The starting design was a 72-residue helical minibinder that lay against its target, an ASCH domain protein from Rosistilla, mainly through its second helix and the following loop. All structures and binding changes described here came from a computational model assessing predicted interfaces, not from measurement.

Target sequence: MSQPTRALSIRQPHAEAIMRGIKQIEYRSSATKIRERIYIYAALGRYDANDEAEWMDDYGITDVACDDLPRGVIVGTVELHDSNGGEWYLRRPQRATTLRKPENRANPVWFKPFG

Starting design: SGLSLEEIERRAEEIADEFAAIIRANAGTPRARRLFMRLQHALYEDYEPEENDPEARAIIRRILSRARELLR

Along that helix, the binder's R33, M37 and Q40 faced a target helix bearing D51, E54 and W55. The binder's H41 met target H14, E26 and Y27, while its acidic E45 and D46 lay among target R11, R28 and S29. The binder's loop, from E48 to E51, continued past target R11 toward Y41 and G45.

## Design 1: D46L

The binder was modified through D46L, and its predicted affinity for the target fell. At the end of the second helix, the aspartate had formed a salt bridge with target R28 and hydrogen bonds with the side chain and backbone of S29. Leucine, capable of neither, found no lasting partner, and the binder shifted. Losing this polar anchor probably explained the decline. The start remained the working design.

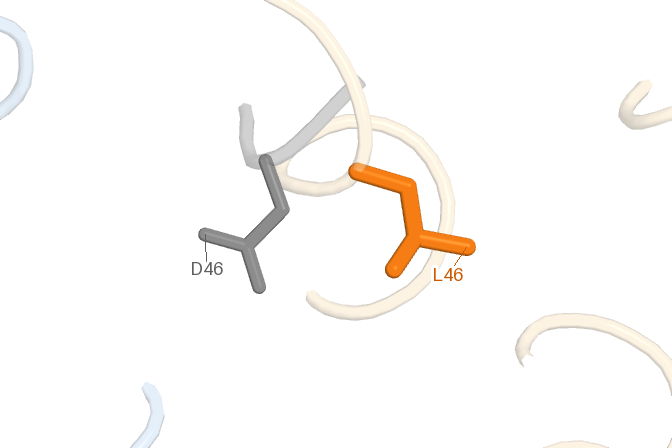
D46L, with the old binder laid onto the new pose, the old side chain gray and the new orange; target residues, blue elsewhere, are too distant to appear. Throughout, dashed lines are the polar contacts of just the one model drawn; some don't hold up in repeat predictions, and the text doesn't count them.

## Design 2: E45L

Put simply, E45L made the binder stick far less tightly in the model. From the second helix, the glutamate had rested against target I10, R11 and R28, hydrogen-bonding to the R11 backbone and to target Y47. The variant could not be placed reliably, suggesting that nonpolar bulk was no substitute for a carboxylate among these donors.

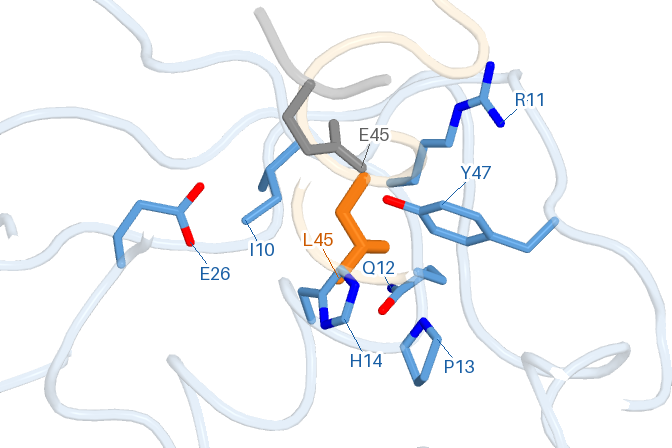
E45L overlaid on the earlier pose, near target I10, R11 and Y47.

## Design 3: P49A

The P49A variant was predicted to bind the target much worse. The loop proline had touched target S9 and P108, while its backbone hydrogen-bonded to R11 and G45. With alanine, no dependable binding arrangement emerged. Because the proline ring restricts backbone rotation, it may have held the loop in a suitable shape.

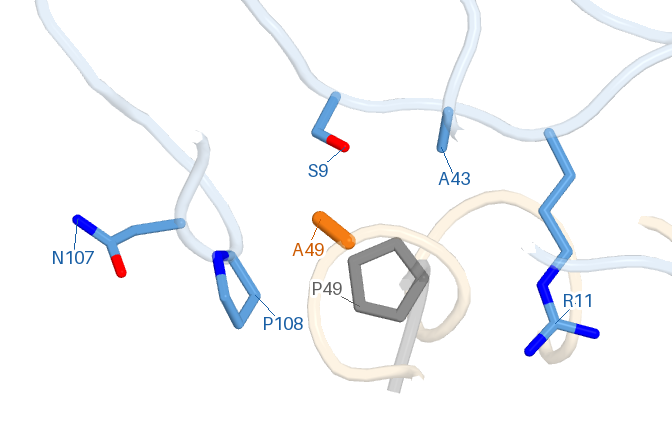
P49A overlaid on the earlier pose, near target S9, R11 and P108.

## Design 4: R33M

R33M in the binder was expected to lower affinity sharply. This second-helix arginine had formed salt bridges with target E54 and D58. Methionine kept a long side chain but lacked the charge, and the binder's placement became uncertain. A positive charge plausibly helped orient the helix against this acidic patch.

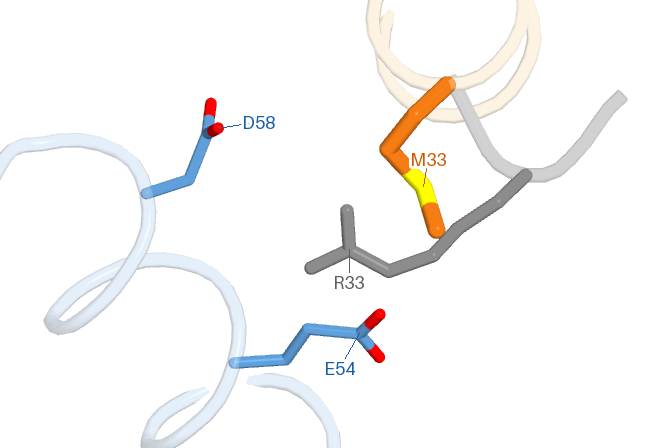
R33M beside target E54 and D58.

## Design 5: E45T

With the binder altered through E45T, computed affinity fell steeply. No trustworthy pose replaced the one in which glutamate had engaged target R11, R28 and Y47. Threonine can hydrogen-bond, but it is short, neutral and less suited to a helix. Taken with leucine, it suggested that the site needed both reach and negative charge.

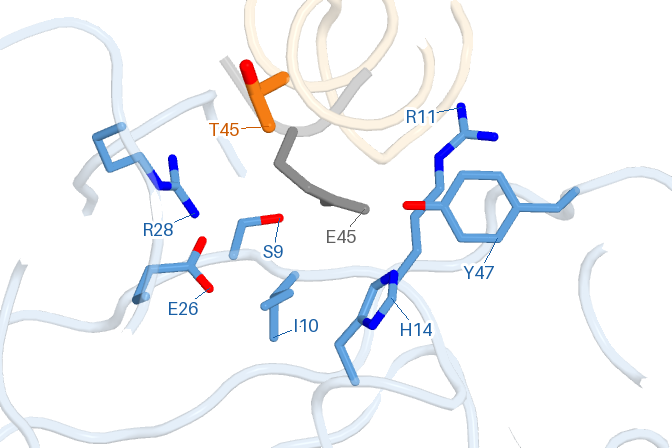
E45T among target I10, R11, R28 and Y47.

## Design 6: A42I

In short, A42I made the modelled binder hold the target far more tightly. Alanine, on the second helix, had touched only target R28, whereas isoleucine spread across Y27, R28 and S29. The larger hydrophobic group probably filled space left open along this stretch. Nearby, binder E45 gained a salt bridge to target R11, although binder R38 lost one to target E87. This variant became the working design.

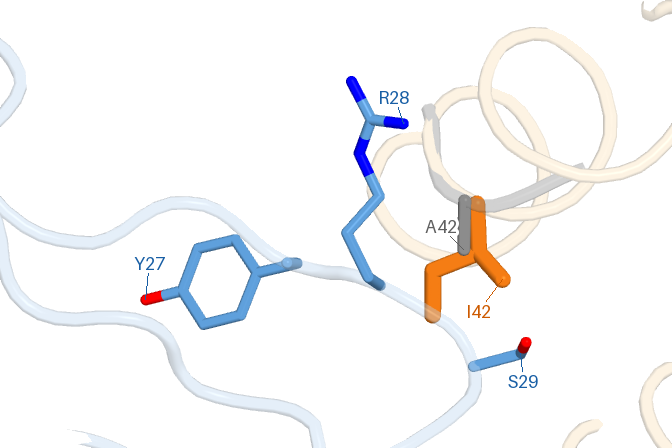
A42I beside target Y27, R28 and S29.

## Design 7: Q40I

The Q40I variant bound the target better in the prediction. On the second helix, glutamine had lain against target Y47 and hydrogen-bonded to D51. Isoleucine gave up that bond but touched both Y47 and W55 of the target. Nonpolar contact with the aromatic rings apparently outweighed the polar losses, which included binder R68's salt bridge to target D51. Q40I joined A42I in the working design.

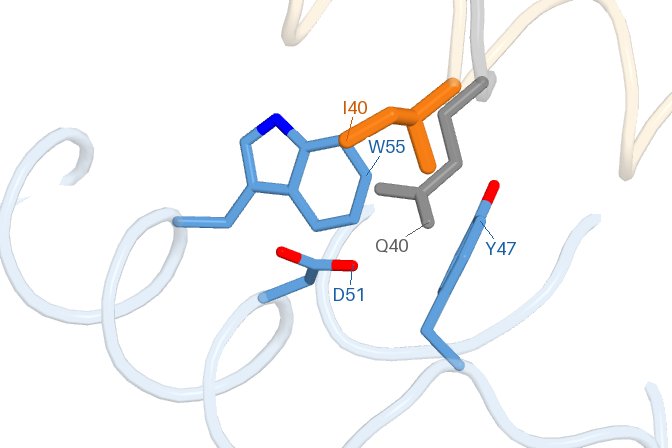
Q40I beside target Y47, D51 and W55.

## Design 8: P49S

P49S was expected to reduce the binder's affinity greatly. In the working design the proline only grazed target P108, yet serine left the complex without a credible pose. So slight a contact hardly explained the result. As with alanine, greater freedom in the loop backbone was the likelier cause.

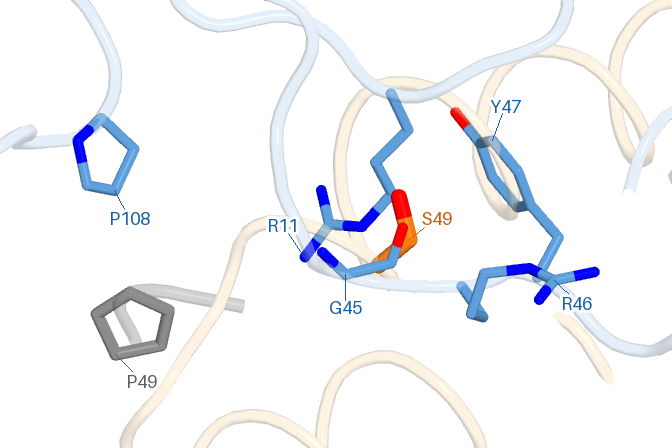
P49S overlaid on the earlier pose, near target R11, G45 and P108.

## Design 9: R61E

The binder was changed through R61E, and its predicted affinity held roughly steady. From the third helix, arginine had formed a salt bridge with target D48; glutamate made no persistent contact. Tolerance of a reversed charge suggested a peripheral pairing, of the kind that water readily screens. The change was not kept.

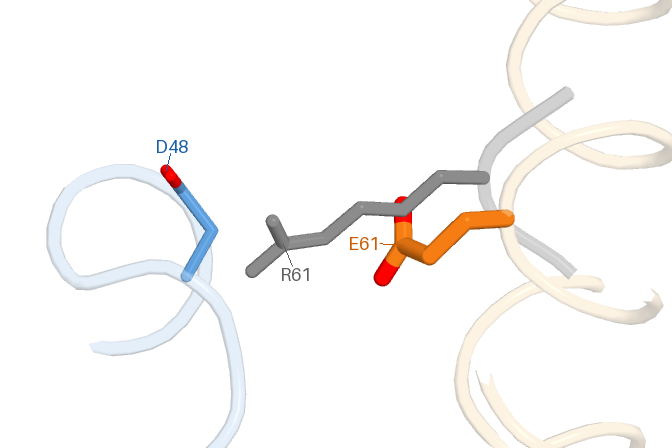
R61E beside target D48.

## Design 10: H41Y

Put plainly, H41Y was predicted to make the binder stick much less tightly. The second-helix histidine had hydrogen-bonded to target H14, E26 and the Y27 backbone. Tyrosine kept a bond to E26 and reached target K23, but lost the bonds to H14 and Y27. Binder I42 also parted from target S29, and binder E45 stopped packing against target R28. The larger ring may have crowded the site and disturbed its neighbours.

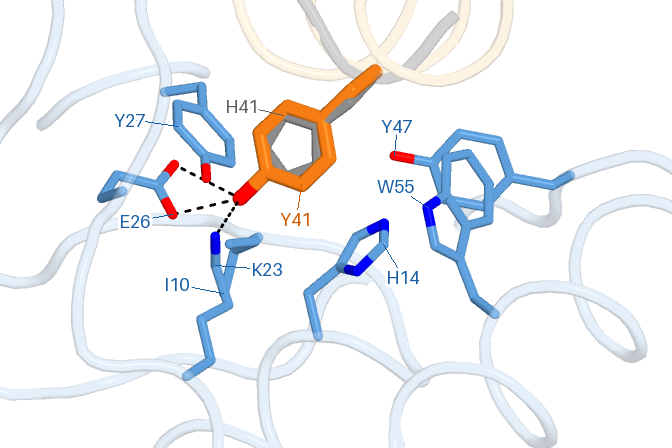
H41Y among target H14, K23, E26, Y27 and W55.

## Design 11: E51D

The E51D variant was computed to bind far worse. The binder's loop glutamate had lain against target A43 and L44 and hydrogen-bonded to the L44 backbone. Aspartate, shorter by one methylene, touched only target G45. Since the charge was unchanged, lost reach seemed the best explanation.

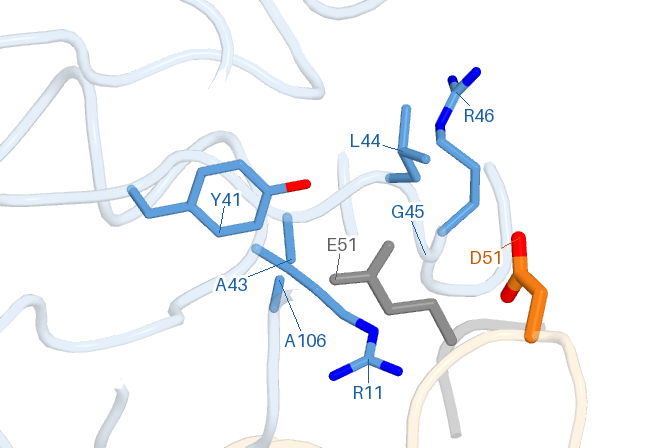
Binder E51D near target A43, L44 and G45.

## Design 12: I42T

I42T in the binder was expected to lower affinity markedly. Threonine retained contact with target R28 and S29 but not Y27, and binder H41 lost its hydrogen bond to the Y27 backbone. Alanine had also fallen short of Y27, supporting the inference that this position benefited from a hydrophobic group long enough to reach it. Isoleucine stayed.

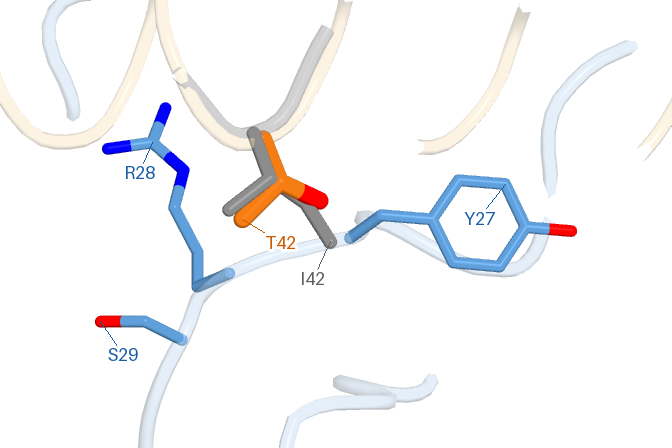
I42T beside target Y27, R28 and S29.

## Design 13: E45R

When the binder was modified through E45R, its modelled affinity dropped sharply. In the working design, glutamate had formed salt bridges with target R11 and R28. Arginine brought a bulkier, positive group to that site, probably repelling both, and no reliable pose was found.

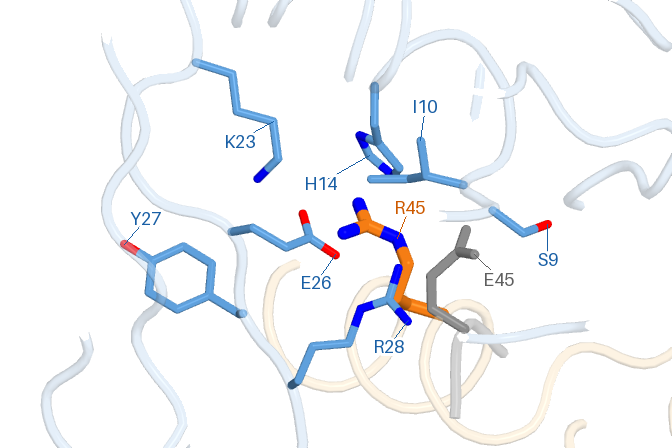
E45R overlaid on the earlier pose, near target I10, H14, E26 and R28.

## Design 14: E48I

Simply stated, E48I made the binder stick more tightly in the model. The loop glutamate had leaned on target R11 and formed a salt bridge with it, whereas isoleucine engaged R11 through a backbone hydrogen bond. The binder's own Y47 also lost a hydrogen bond to target S29. These contacts did not readily explain the gain, though a branched side chain may have favored a useful loop shape. E48I entered the working design.

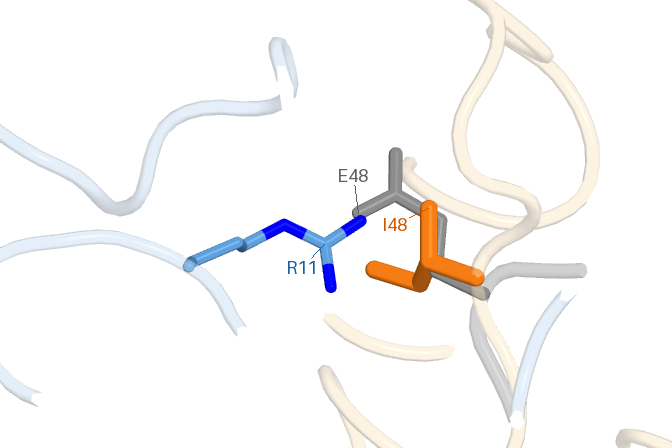
E48I beside target R11.

## Design 15: M37S

The M37S variant was predicted to bind about as well as the working design. Methionine had stretched from the second helix across target D51, E54 and W55. Serine instead hydrogen-bonded to W55, and binder R33 lost its salt bridge to target E54. Either the new bond compensated or the lost contacts had contributed little. Methionine was retained.

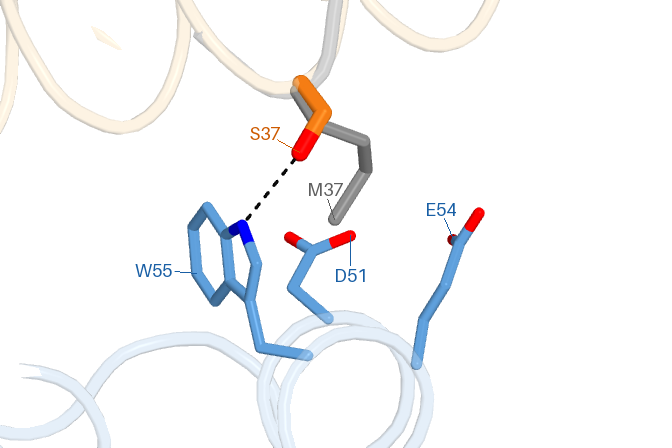
M37S beside target D51, E54 and W55.

## Design 16: H41A

H41A was expected to leave affinity essentially intact. Alanine gave up histidine's hydrogen bonds to target H14, E26 and Y27 and touched only W55. Those bonds may have done little more than repay the cost of removing water from polar groups. Set beside tyrosine, alanine suggested that excess bulk mattered more here than missing contacts. The working design kept histidine.

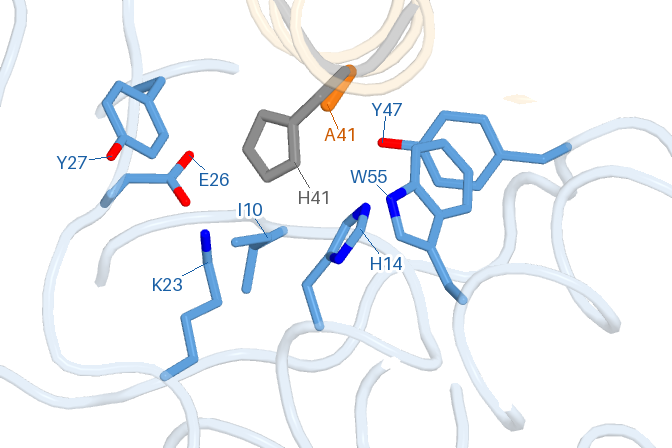
H41A among target H14, E26, Y27 and W55.

## Design 17: I15V

The binder was altered through I15V, and its computed affinity stayed about level. From the first helix, isoleucine and valine alike merely brushed target S29, so trimming one carbon presumably made little difference to the interface. The change was not carried forward.

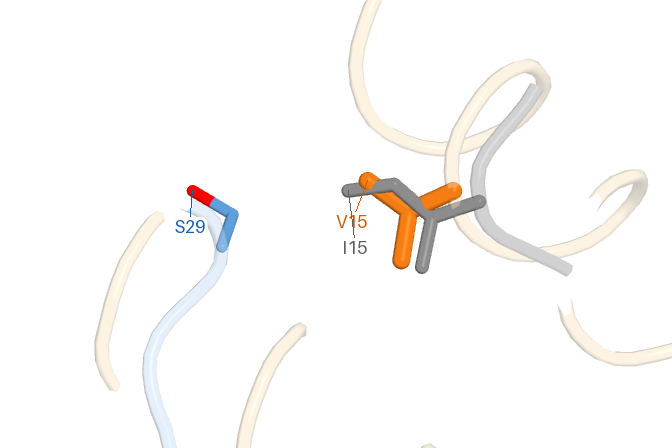
I15V near target S29.

## What the target favored

The best design overall was design 14, combining A42I, Q40I and E48I. It had a confidently modelled interface and was predicted to bind far better than the start.

Final design: SGLSLEEIERRAEEIADEFAAIIRANAGTPRARRLFMRLIHILYEDYIPEENDPEARAIIRRILSRARELLR

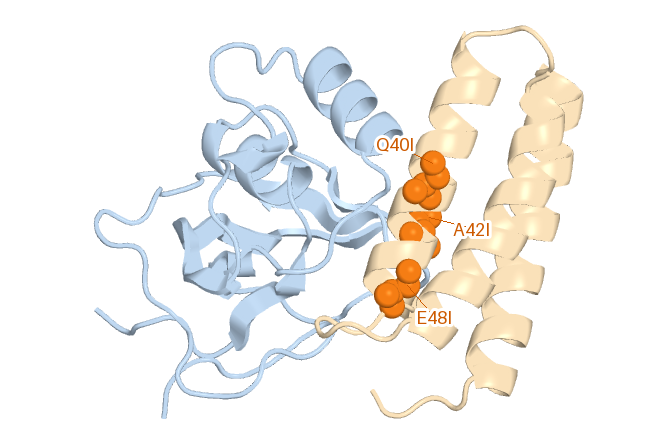
The final complex, with the target pale blue, the binder pale orange and the side chains changed by Q40I, A42I and E48I as orange spheres.

The predictions favored a second helix that combined acidic anchors with hydrophobic packing. Binder E45 suited the site formed by target R11, R28 and Y47, and binder D46 suited target R28 and S29. Isoleucine was preferred at binder position 42, where it reached target Y27, and at 40, against target Y47 and W55. Arginine at 33, facing the target's acidic patch, far outperformed methionine, although its bridge to E54 appeared dispensable. In the binder's loop, the predictions favored isoleucine at 48, proline at 49 and the full length of glutamate at 51.

Binder positions 15, 37 and 61 tolerated the replacements tried, and 41 accepted alanine. The changes to avoid, by these predictions, were removing the charge at 33, 45 or 46, reversing it at 45, replacing the loop proline, shortening the side chain at 42 or 51, and placing a ring as large as tyrosine's at 41.